# Mutating a nanobody against a glycosyltransferase 2-like protein

The target is a glycosyltransferase 2-like domain-containing protein, or possibly one domain of it: MKLSVIIPAHNEEDCISPTLESLVDKLELNNIDYEILVIADHCTDATESILEKFAVKNSRIKWAGNEKEAGFGMAVRAGLDLYTGDAAAIFMADSSDSPSDIVSYFRFIENGAECVFGSRFIKGSEVIDYPVHKLFLNRLVNFGIKLIFRHGYNDTTNAFKCYRREVIDGCRPFLSKHFNLTVEIPLKAFLRGYTFKIIPISWHNRKAGISKLKIKEMGSRYLFIIFYCVLEKLLSRGDYLRGR

The starting nanobody is: EVQLVESGGGLVQAGGSLRLFCAASGFTFRYLAMAWLRQAPGKRREWVADIWKTGIARYADSVKDRFTISRDNAKNTVSLQMNSLKPEDTAIYFCARQESKIYDSDSRDEDSYKYWGQGTQVTVSS

The two are predicted to dock like this:
Amino acid sequence: MKLSVIIPAHNEEDCISPTLESLVDKLELNNIDYEILVIADHCTDATESILEKFAVKNSRIKWAGNEKEAGFGMAVRAGLDLYTGDAAAIFMADSSDSPSDIVSYFRFIENGAECVFGSRFIKGSEVIDYPVHKLFLNRLVNFGIKLIFRHGYNDTTNAFKCYRREVIDGCRPFLSKHFNLTVEIPLKAFLRGYTFKIIPISWHNRKAGISKLKIKEMGSRYLFIIFYCVLEKLLSRGDYLRGR
Amino acid sequence: EVQLVESGGGLVQAGGSLRLFCAASGFTFRYLAMAWLRQAPGKRREWVADIWKTGIARYADSVKDRFTISRDNAKNTVSLQMNSLKPEDTAIYFCARQESKIYDSDSRDEDSYKYWGQGTQVTVSS
């Protein structure tokens, strides 16, 4: 079974090298059959030249550009169109996510899980340097999502998740162009009848104090995709369930 | 429509030099890896060199240190400078575009490429 680690990257020249090195070390140590696929999202710094140096020397590291409009969701979707593994994990380029947790994700996939969703907010989780105001907002949004969908998961907005190929294919087509894709995929997987395992994960704020989240713009995008998923739940009459 | 046009081939004495050119059109040139392959009589096309988006170049062992691949994104051209030519370098040289938009180190055989030029003949006399 092959794992594809999909890494969206925009101007990550300072972080991408240690991220790739740490991933390779952990995946090799655990004898995982893998590829690392980095999607460079309209980079203007040295990110792409660094990626080329890694990819030339290691056949398990691959990269491509996002040829469509810029956006986190567009970069992830480009990777989901290009990956070759039996399972796909989304991993952040800035080393916020732990390589040890990706190994845990893949072991659950190997043991029959269809999806593995990390939670930063359950027993055994570790979160370091999360700004308090963003933490509160994030917890509030996730609580609302949990109430609406009743899927039992408190970190739906977390980007770091792993899916079998069949789940990704069953959730197509994707609509989200931005970080709202992190909500779209797990909600579609739940609504369409795929199962998931929740595990504790570690998260570090590697870019302390830097925020690019425009609350009004991201709020409306989250609301749109949440509303879309509610409409699918109530009105689709099972048209998108797995196996249909 | 993808078009690749090779030029610069010819007859040259062993030890000589030649520079090949490839003009590309019909795609976003700067986003894709470009390659040179060659076909000797009675053989499959063999990978000679490629050059990736940011200018990282790779070479077959048989041509390393003698050939230099380069690209000009402003003119949409790829060139191959061939020095210290040997009779075994005699072949039709083809410019090719990477089939996949993924940069990886495994894309080396002729089955990795679908878009080819017509080729340019290089003949090295002893």

The site spans a target helix bearing Glu48, Ser49, Glu52, Ala55 and Val56, a strand from Ile61 to Gly65, nearby loop residues such as Glu67, and Leu82 on another helix. The nanobody's CDR2 loop lies against the first helix, while CDR3 meets the strand.

Residues are numbered sequentially along each chain, not by an antibody scheme. All structures and changes in binding here come from computation, not experiment. Each candidate is built on, and compared with, the best design so far, called the reference.

## Lysine 53 to serine, tyrosine 103 to histidine

In CDR2, Lys53 forms a salt bridge with target Glu48 and a backbone hydrogen bond to target Glu52. In CDR3, Tyr103 rests against target Trp63 and pairs with its backbone. What happens when they become serine and histidine?

This candidate is predicted to bind far better and becomes the reference. His103 keeps the tyrosine's contacts, Ser53 only grazes target Trp63, and the nanobody's Arg30 takes over the bridge to Glu48. A smaller residue at 53 may make room for that arginine, though neither mutation is tested alone.

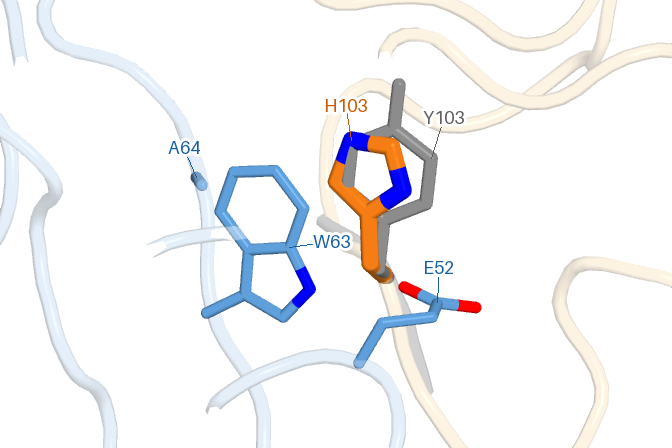
Tyrosine 103 to histidine, with the old side chain gray, the new one orange, and target Glu52, Trp63 and Ala64 blue. Here and below, any dashes link polar atoms that lie close in one sampled model; the description keeps to bonds found in a majority of the models.

## Arginine 30 to lysine, tyrosine 31 to lysine

In CDR1, Arg30 bonds to the target's Glu48 and Cys43 backbone, while Tyr31 lies along target residues 65 to 67 and bonds to the His42 backbone. Can two lysines do these jobs?

The modelled interface deteriorates sharply, and the nanobody has no reliable placement. Lysine keeps arginine's charge, but probably replaces neither its branched hydrogen-bonding group nor tyrosine's flat ring.

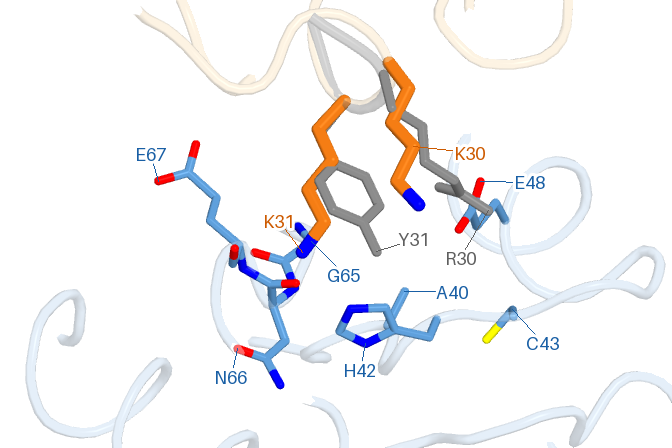
Arginine 30 and tyrosine 31 to lysine, overlaid on the reference pose near target His42, Glu48 and Glu67.

## Lysine 101 to proline, histidine 103 to tyrosine

CDR3's Lys101 forms a salt bridge with target Glu67, and His103 sits against target Trp63. How does the loop fare with proline at 101 and tyrosine back at 103?

It is predicted to bind far worse, with no dependable pose. The lost charge, a stiffer backbone or the larger ring could each be responsible.

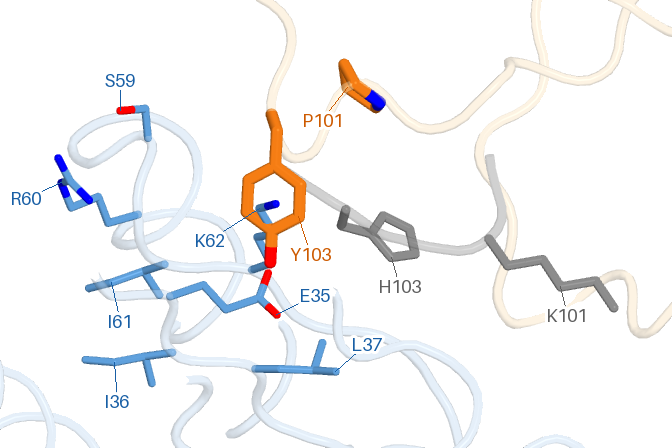
Lysine 101 to proline and histidine 103 to tyrosine, laid onto the reference pose with target Leu37, Ile61 and Lys62.

## Tryptophan 52 to lysine, isoleucine 102 to glutamate

CDR2's Trp52 covers target Glu52 and Val56, and CDR3's Ile102 nestles against target Lys62 and Leu82. What if they become lysine and glutamate, opposite in charge to Glu52 and Lys62?

Predicted binding is much weaker, and no convincing complex emerges. Both original residues probably supply nonpolar packing that a possible salt bridge cannot replace.

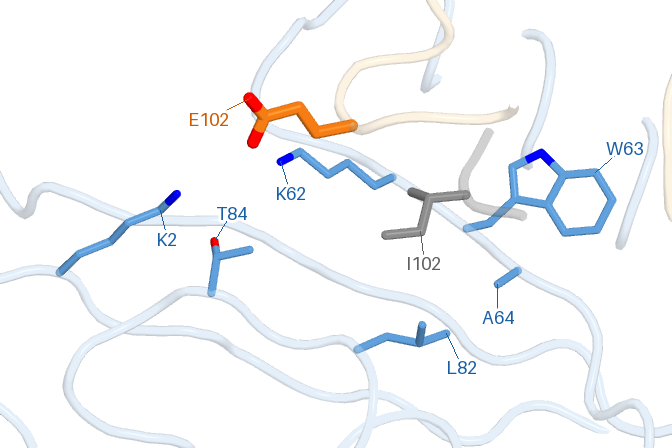
Isoleucine 102 to glutamate, superimposed on the reference pose beside target Lys62, Ala64 and Leu82.

## Threonine 54 to alanine

CDR2's Thr54 leans on Glu48 and Ser49 of the target helix. What does trimming it to alanine do?

The modelled interface improves, and Ala54 is carried forward. It keeps both contacts and also touches target Glu52, hydrogen bonding to it through the backbone, as the neighboring Ser53 now does too. The smaller side chain seems to let CDR2 settle against the helix, although CDR3's Ser105 loses its contacts with target Ala55 and Ser59.

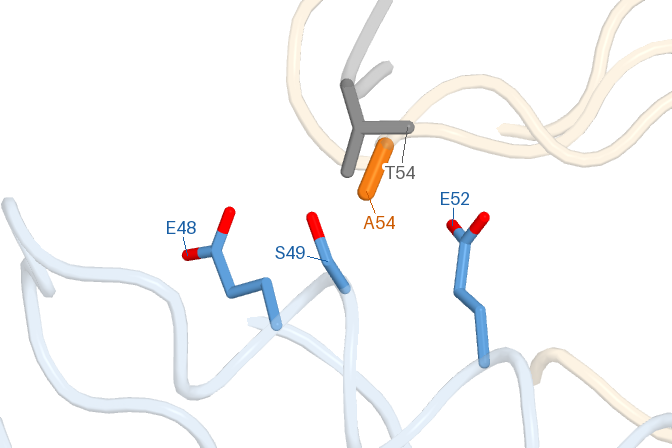
Threonine 54 to alanine, beside target Glu48, Ser49 and Glu52.

## Serine 53 to isoleucine, isoleucine 56 to valine

Both CDR2 residues offer backbone hydrogen bonds to target Glu52. Ser53 also touches target Trp63, while Ile56 lies on target Glu52 and Val56. How do isoleucine at 53 and valine at 56 compare?

The candidate is predicted to bind far more weakly and cannot be placed with confidence. A branched residue at 53 may crowd the loop, but the valine could also contribute.

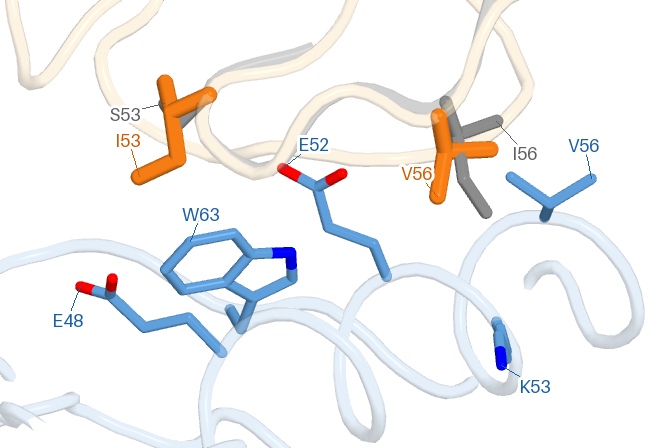
Serine 53 to isoleucine and isoleucine 56 to valine, with target Glu52, Val56 and Trp63.

## Glycine 55 to aspartate, isoleucine 102 to threonine

The backbone of CDR2's Gly55 bonds to target Glu52, while CDR3's Ile102 contacts target Lys62 and Leu82. What comes of aspartate and threonine here?

Modelled binding falls steeply, leaving no trustworthy pose. Aspartate would bring negative charge toward Glu52, and threonine would offer Leu82 less nonpolar surface, so either may be at fault.

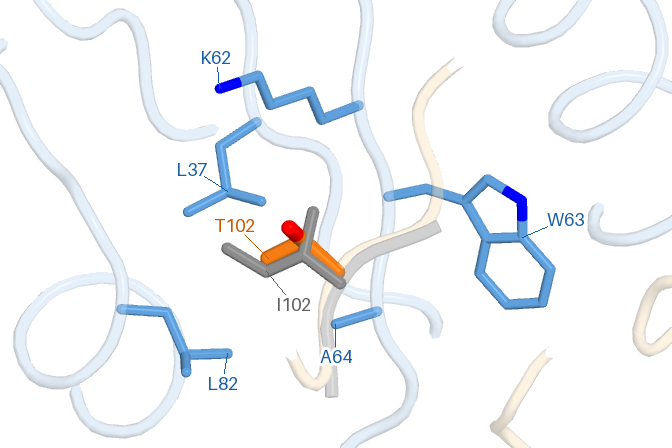
Isoleucine 102 to threonine, near target Leu37, Lys62 and Leu82.

## Serine 53 to arginine

The nanobody's Ser53 contacts target Glu52 and Trp63. Does arginine suit this spot beside an acidic helix?

This single mutation is predicted to bind far worse, with no clear docking position. Together with the earlier lysine and isoleucine, it suggests that small size matters more at 53 than complementary charge.

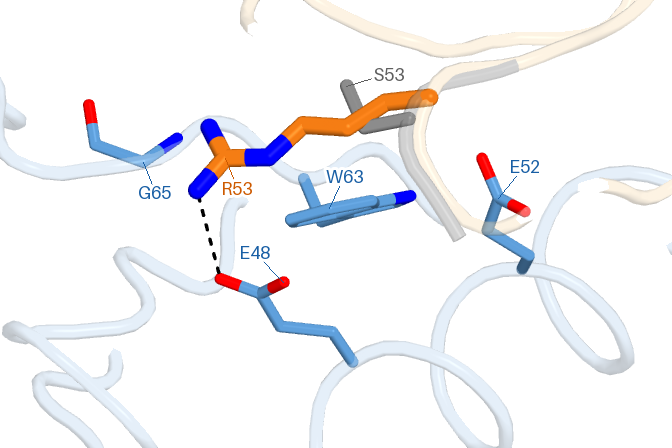
Serine 53 to arginine, among target Glu48, Glu52, Trp63 and Gly65.

## Glycine 55 to tyrosine, isoleucine 102 to methionine

In the reference, Gly55 still bonds to target Glu52, and Ile102 meets target Lys62 and Leu82. What about uncharged tyrosine and methionine?

The modelled interface deteriorates greatly, and its geometry is too uncertain to read. The CDR2 turn may need glycine's flexibility, or the Leu82 patch may prefer isoleucine's shape.

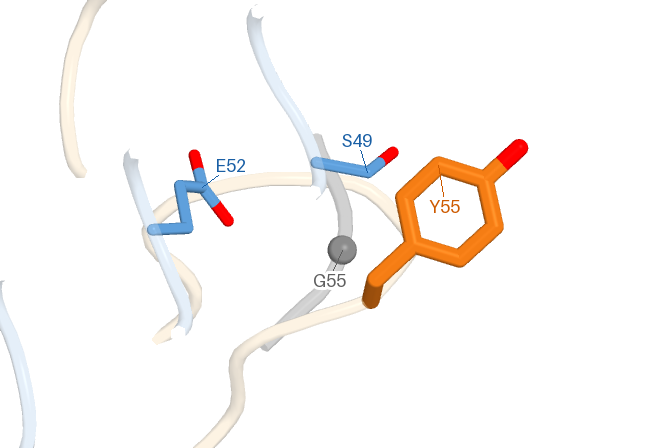
Glycine 55 to tyrosine, placed on the reference pose near target Ser49 and Glu52.

## Alanine 54 to asparagine, serine 105 to leucine

CDR2's Ala54 fits against target Glu48, Ser49 and Glu52, and CDR3's Ser105 touches target Val56. What happens with the larger asparagine and leucine?

Binding is expected to be much weaker, and no pose is credible. Asparagine may undo the close fit that alanine allows, though leucine's share is unknown.

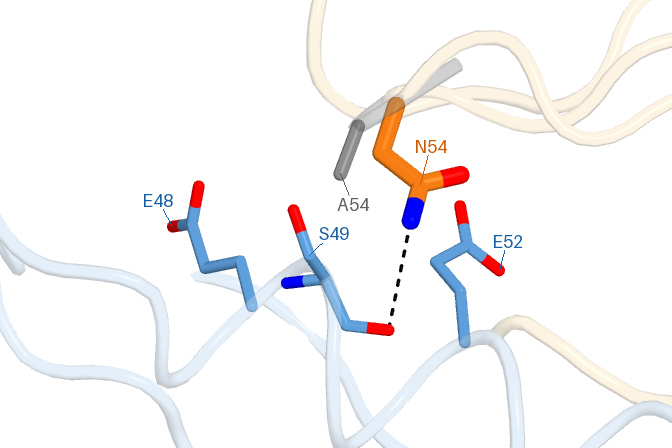
Alanine 54 to asparagine, facing target Glu48, Ser49 and Glu52.

## Isoleucine 56 to tryptophan

CDR2's Ile56 rests on target Glu52 and Val56, with a backbone bond to the glutamate. Does tryptophan make a difference?

Predicted binding is about the same, so the reference stays. Trp56 makes the same contacts, suggesting that this position has room for bulk but gains little from it.

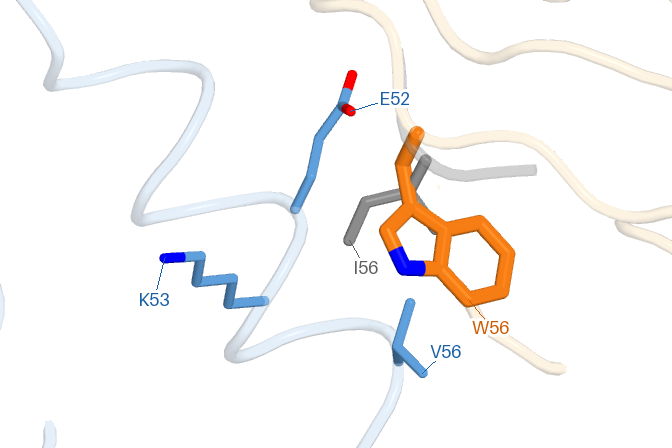
Isoleucine 56 to tryptophan, alongside target Glu52, Lys53 and Val56.

## Leucine 32 to tyrosine, isoleucine 56 to threonine

CDR1's Leu32 only brushes target Glu67, while CDR2's Ile56 lies over target Glu52 and Val56. What do tyrosine and threonine, each bearing a hydroxyl, change?

The pair is predicted to bind far more tightly and becomes the reference. Thr56 keeps the old contacts and adds a side-chain hydrogen bond to target Glu52, a plausible source of the gain. Tyr32 itself hardly reaches the target, but nearby Thr28 and Tyr31 gain bonds to target Glu67 and the Asn66 backbone, so both mutations may matter.

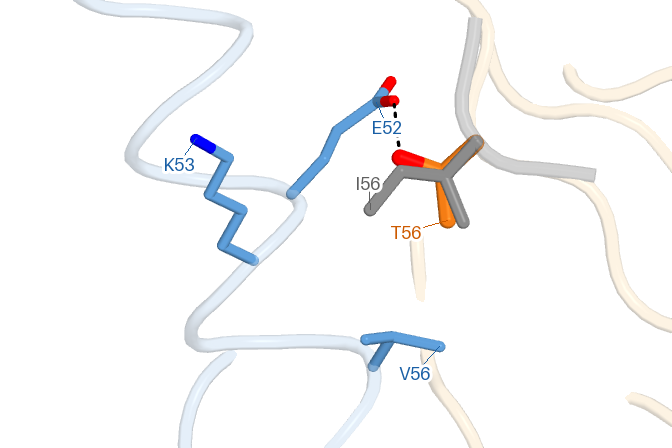
Isoleucine 56 to threonine, next to target Glu52, Lys53 and Val56.

## Lysine 101 to proline, aspartate 104 to serine

These CDR3 residues form salt bridges, Lys101 with target Glu67 and Asp104 with target Lys62. What follows when proline and serine replace them?

The candidate is predicted to bind better, and both mutations are kept. Pro101 settles against target Ala64 and Leu82, Ser104 still touches Lys62, and the nanobody's Tyr32 now hydrogen bonds to Glu67. Nonpolar packing may be worth more here than salt bridges, which compete with water. This also casts suspicion on Tyr103 in the earlier proline candidate, although other residues have changed since.

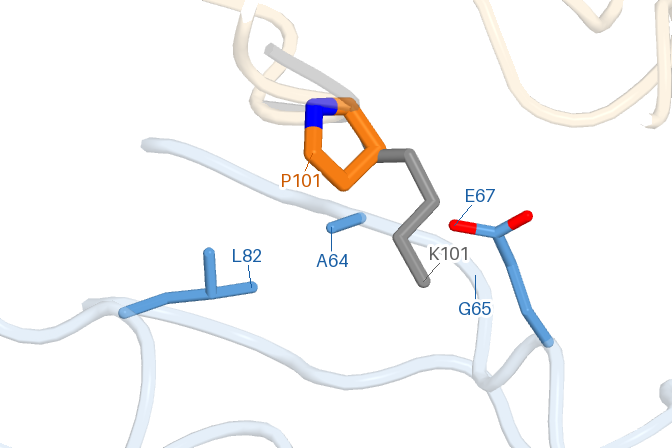
Lysine 101 to proline, with target Ala64, Gly65, Glu67 and Leu82.

## Histidine 103 to glutamate, aspartate 106 to proline

In CDR3, His103 lies against target Trp63 and bonds to its backbone, while Asp106 just skims target Ser59. How do glutamate and proline fare?

The modelled interface deteriorates markedly, and the reference stands. Glu103 keeps the backbone pairing and packing but sits close to target Glu52, so charge repulsion is a likely cause. Pro106 makes no lasting contact and might also distort the loop.

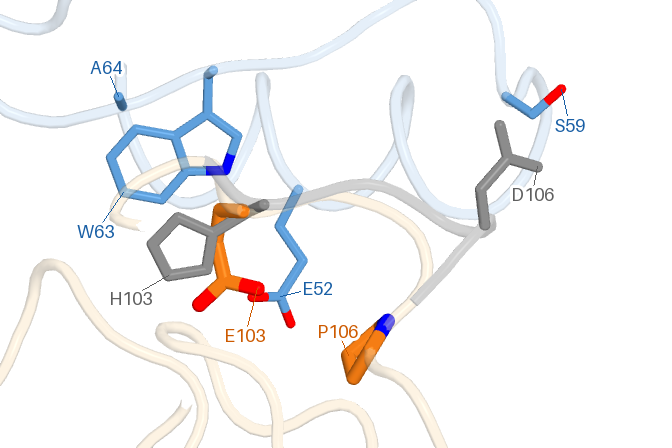
Histidine 103 to glutamate and aspartate 106 to proline, near target Glu52, Ser59 and Trp63.

## What this target wants from a binder

The best design overall carries Tyr32, Ser53, Ala54, Thr56, Pro101, His103 and Ser104. It is predicted to bind far better than the starting nanobody, with a confidently modelled interface.

Its sequence is: EVQLVESGGGLVQAGGSLRLFCAASGFTFRYYAMAWLRQAPGKRREWVADIWSAGTARYADSVKDRFTISRDNAKNTVSLQMNSLKPEDTAIYFCARQESPIHSSDSRDEDSYKYWGQGTQVTVSS

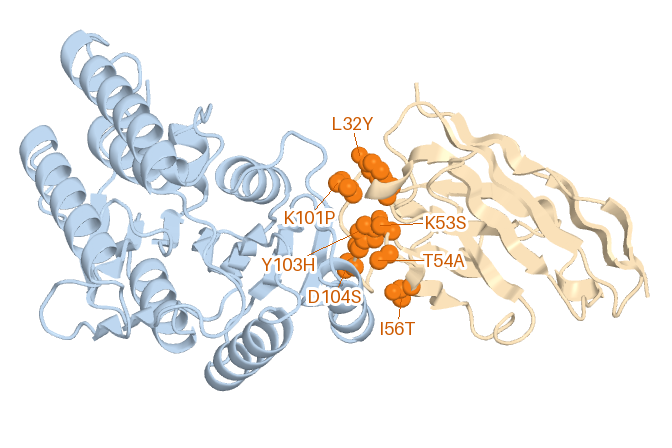
The final complex, with the target pale blue, the nanobody pale orange and the mutated side chains as orange spheres.

At the helix, the predictions favor a compact CDR2 that surrounds target Glu52 with hydrogen bonds. That means small residues at 53 and 54, glycine retained at 55 and threonine at 56, with Trp52 covering target Ala55 and Val56.

Along the strand, they favor nonpolar Pro101 and Ile102 against target Leu82, His103 paired with target Trp63, and small polar residues at 104 and 105. In CDR1, Arg30 supplies the salt bridge to target Glu48, while Tyr31 and Tyr32 engage the loop around target Glu67.

The predictions argue against a large side chain at nanobody position 53. Less certainly, because these mutations come in pairs, they discourage bulk at 54 and 55, acidic residues near target Glu52, and lysines or polar substitutes in place of the nanobody's Arg30, Tyr31, Trp52 and Ile102.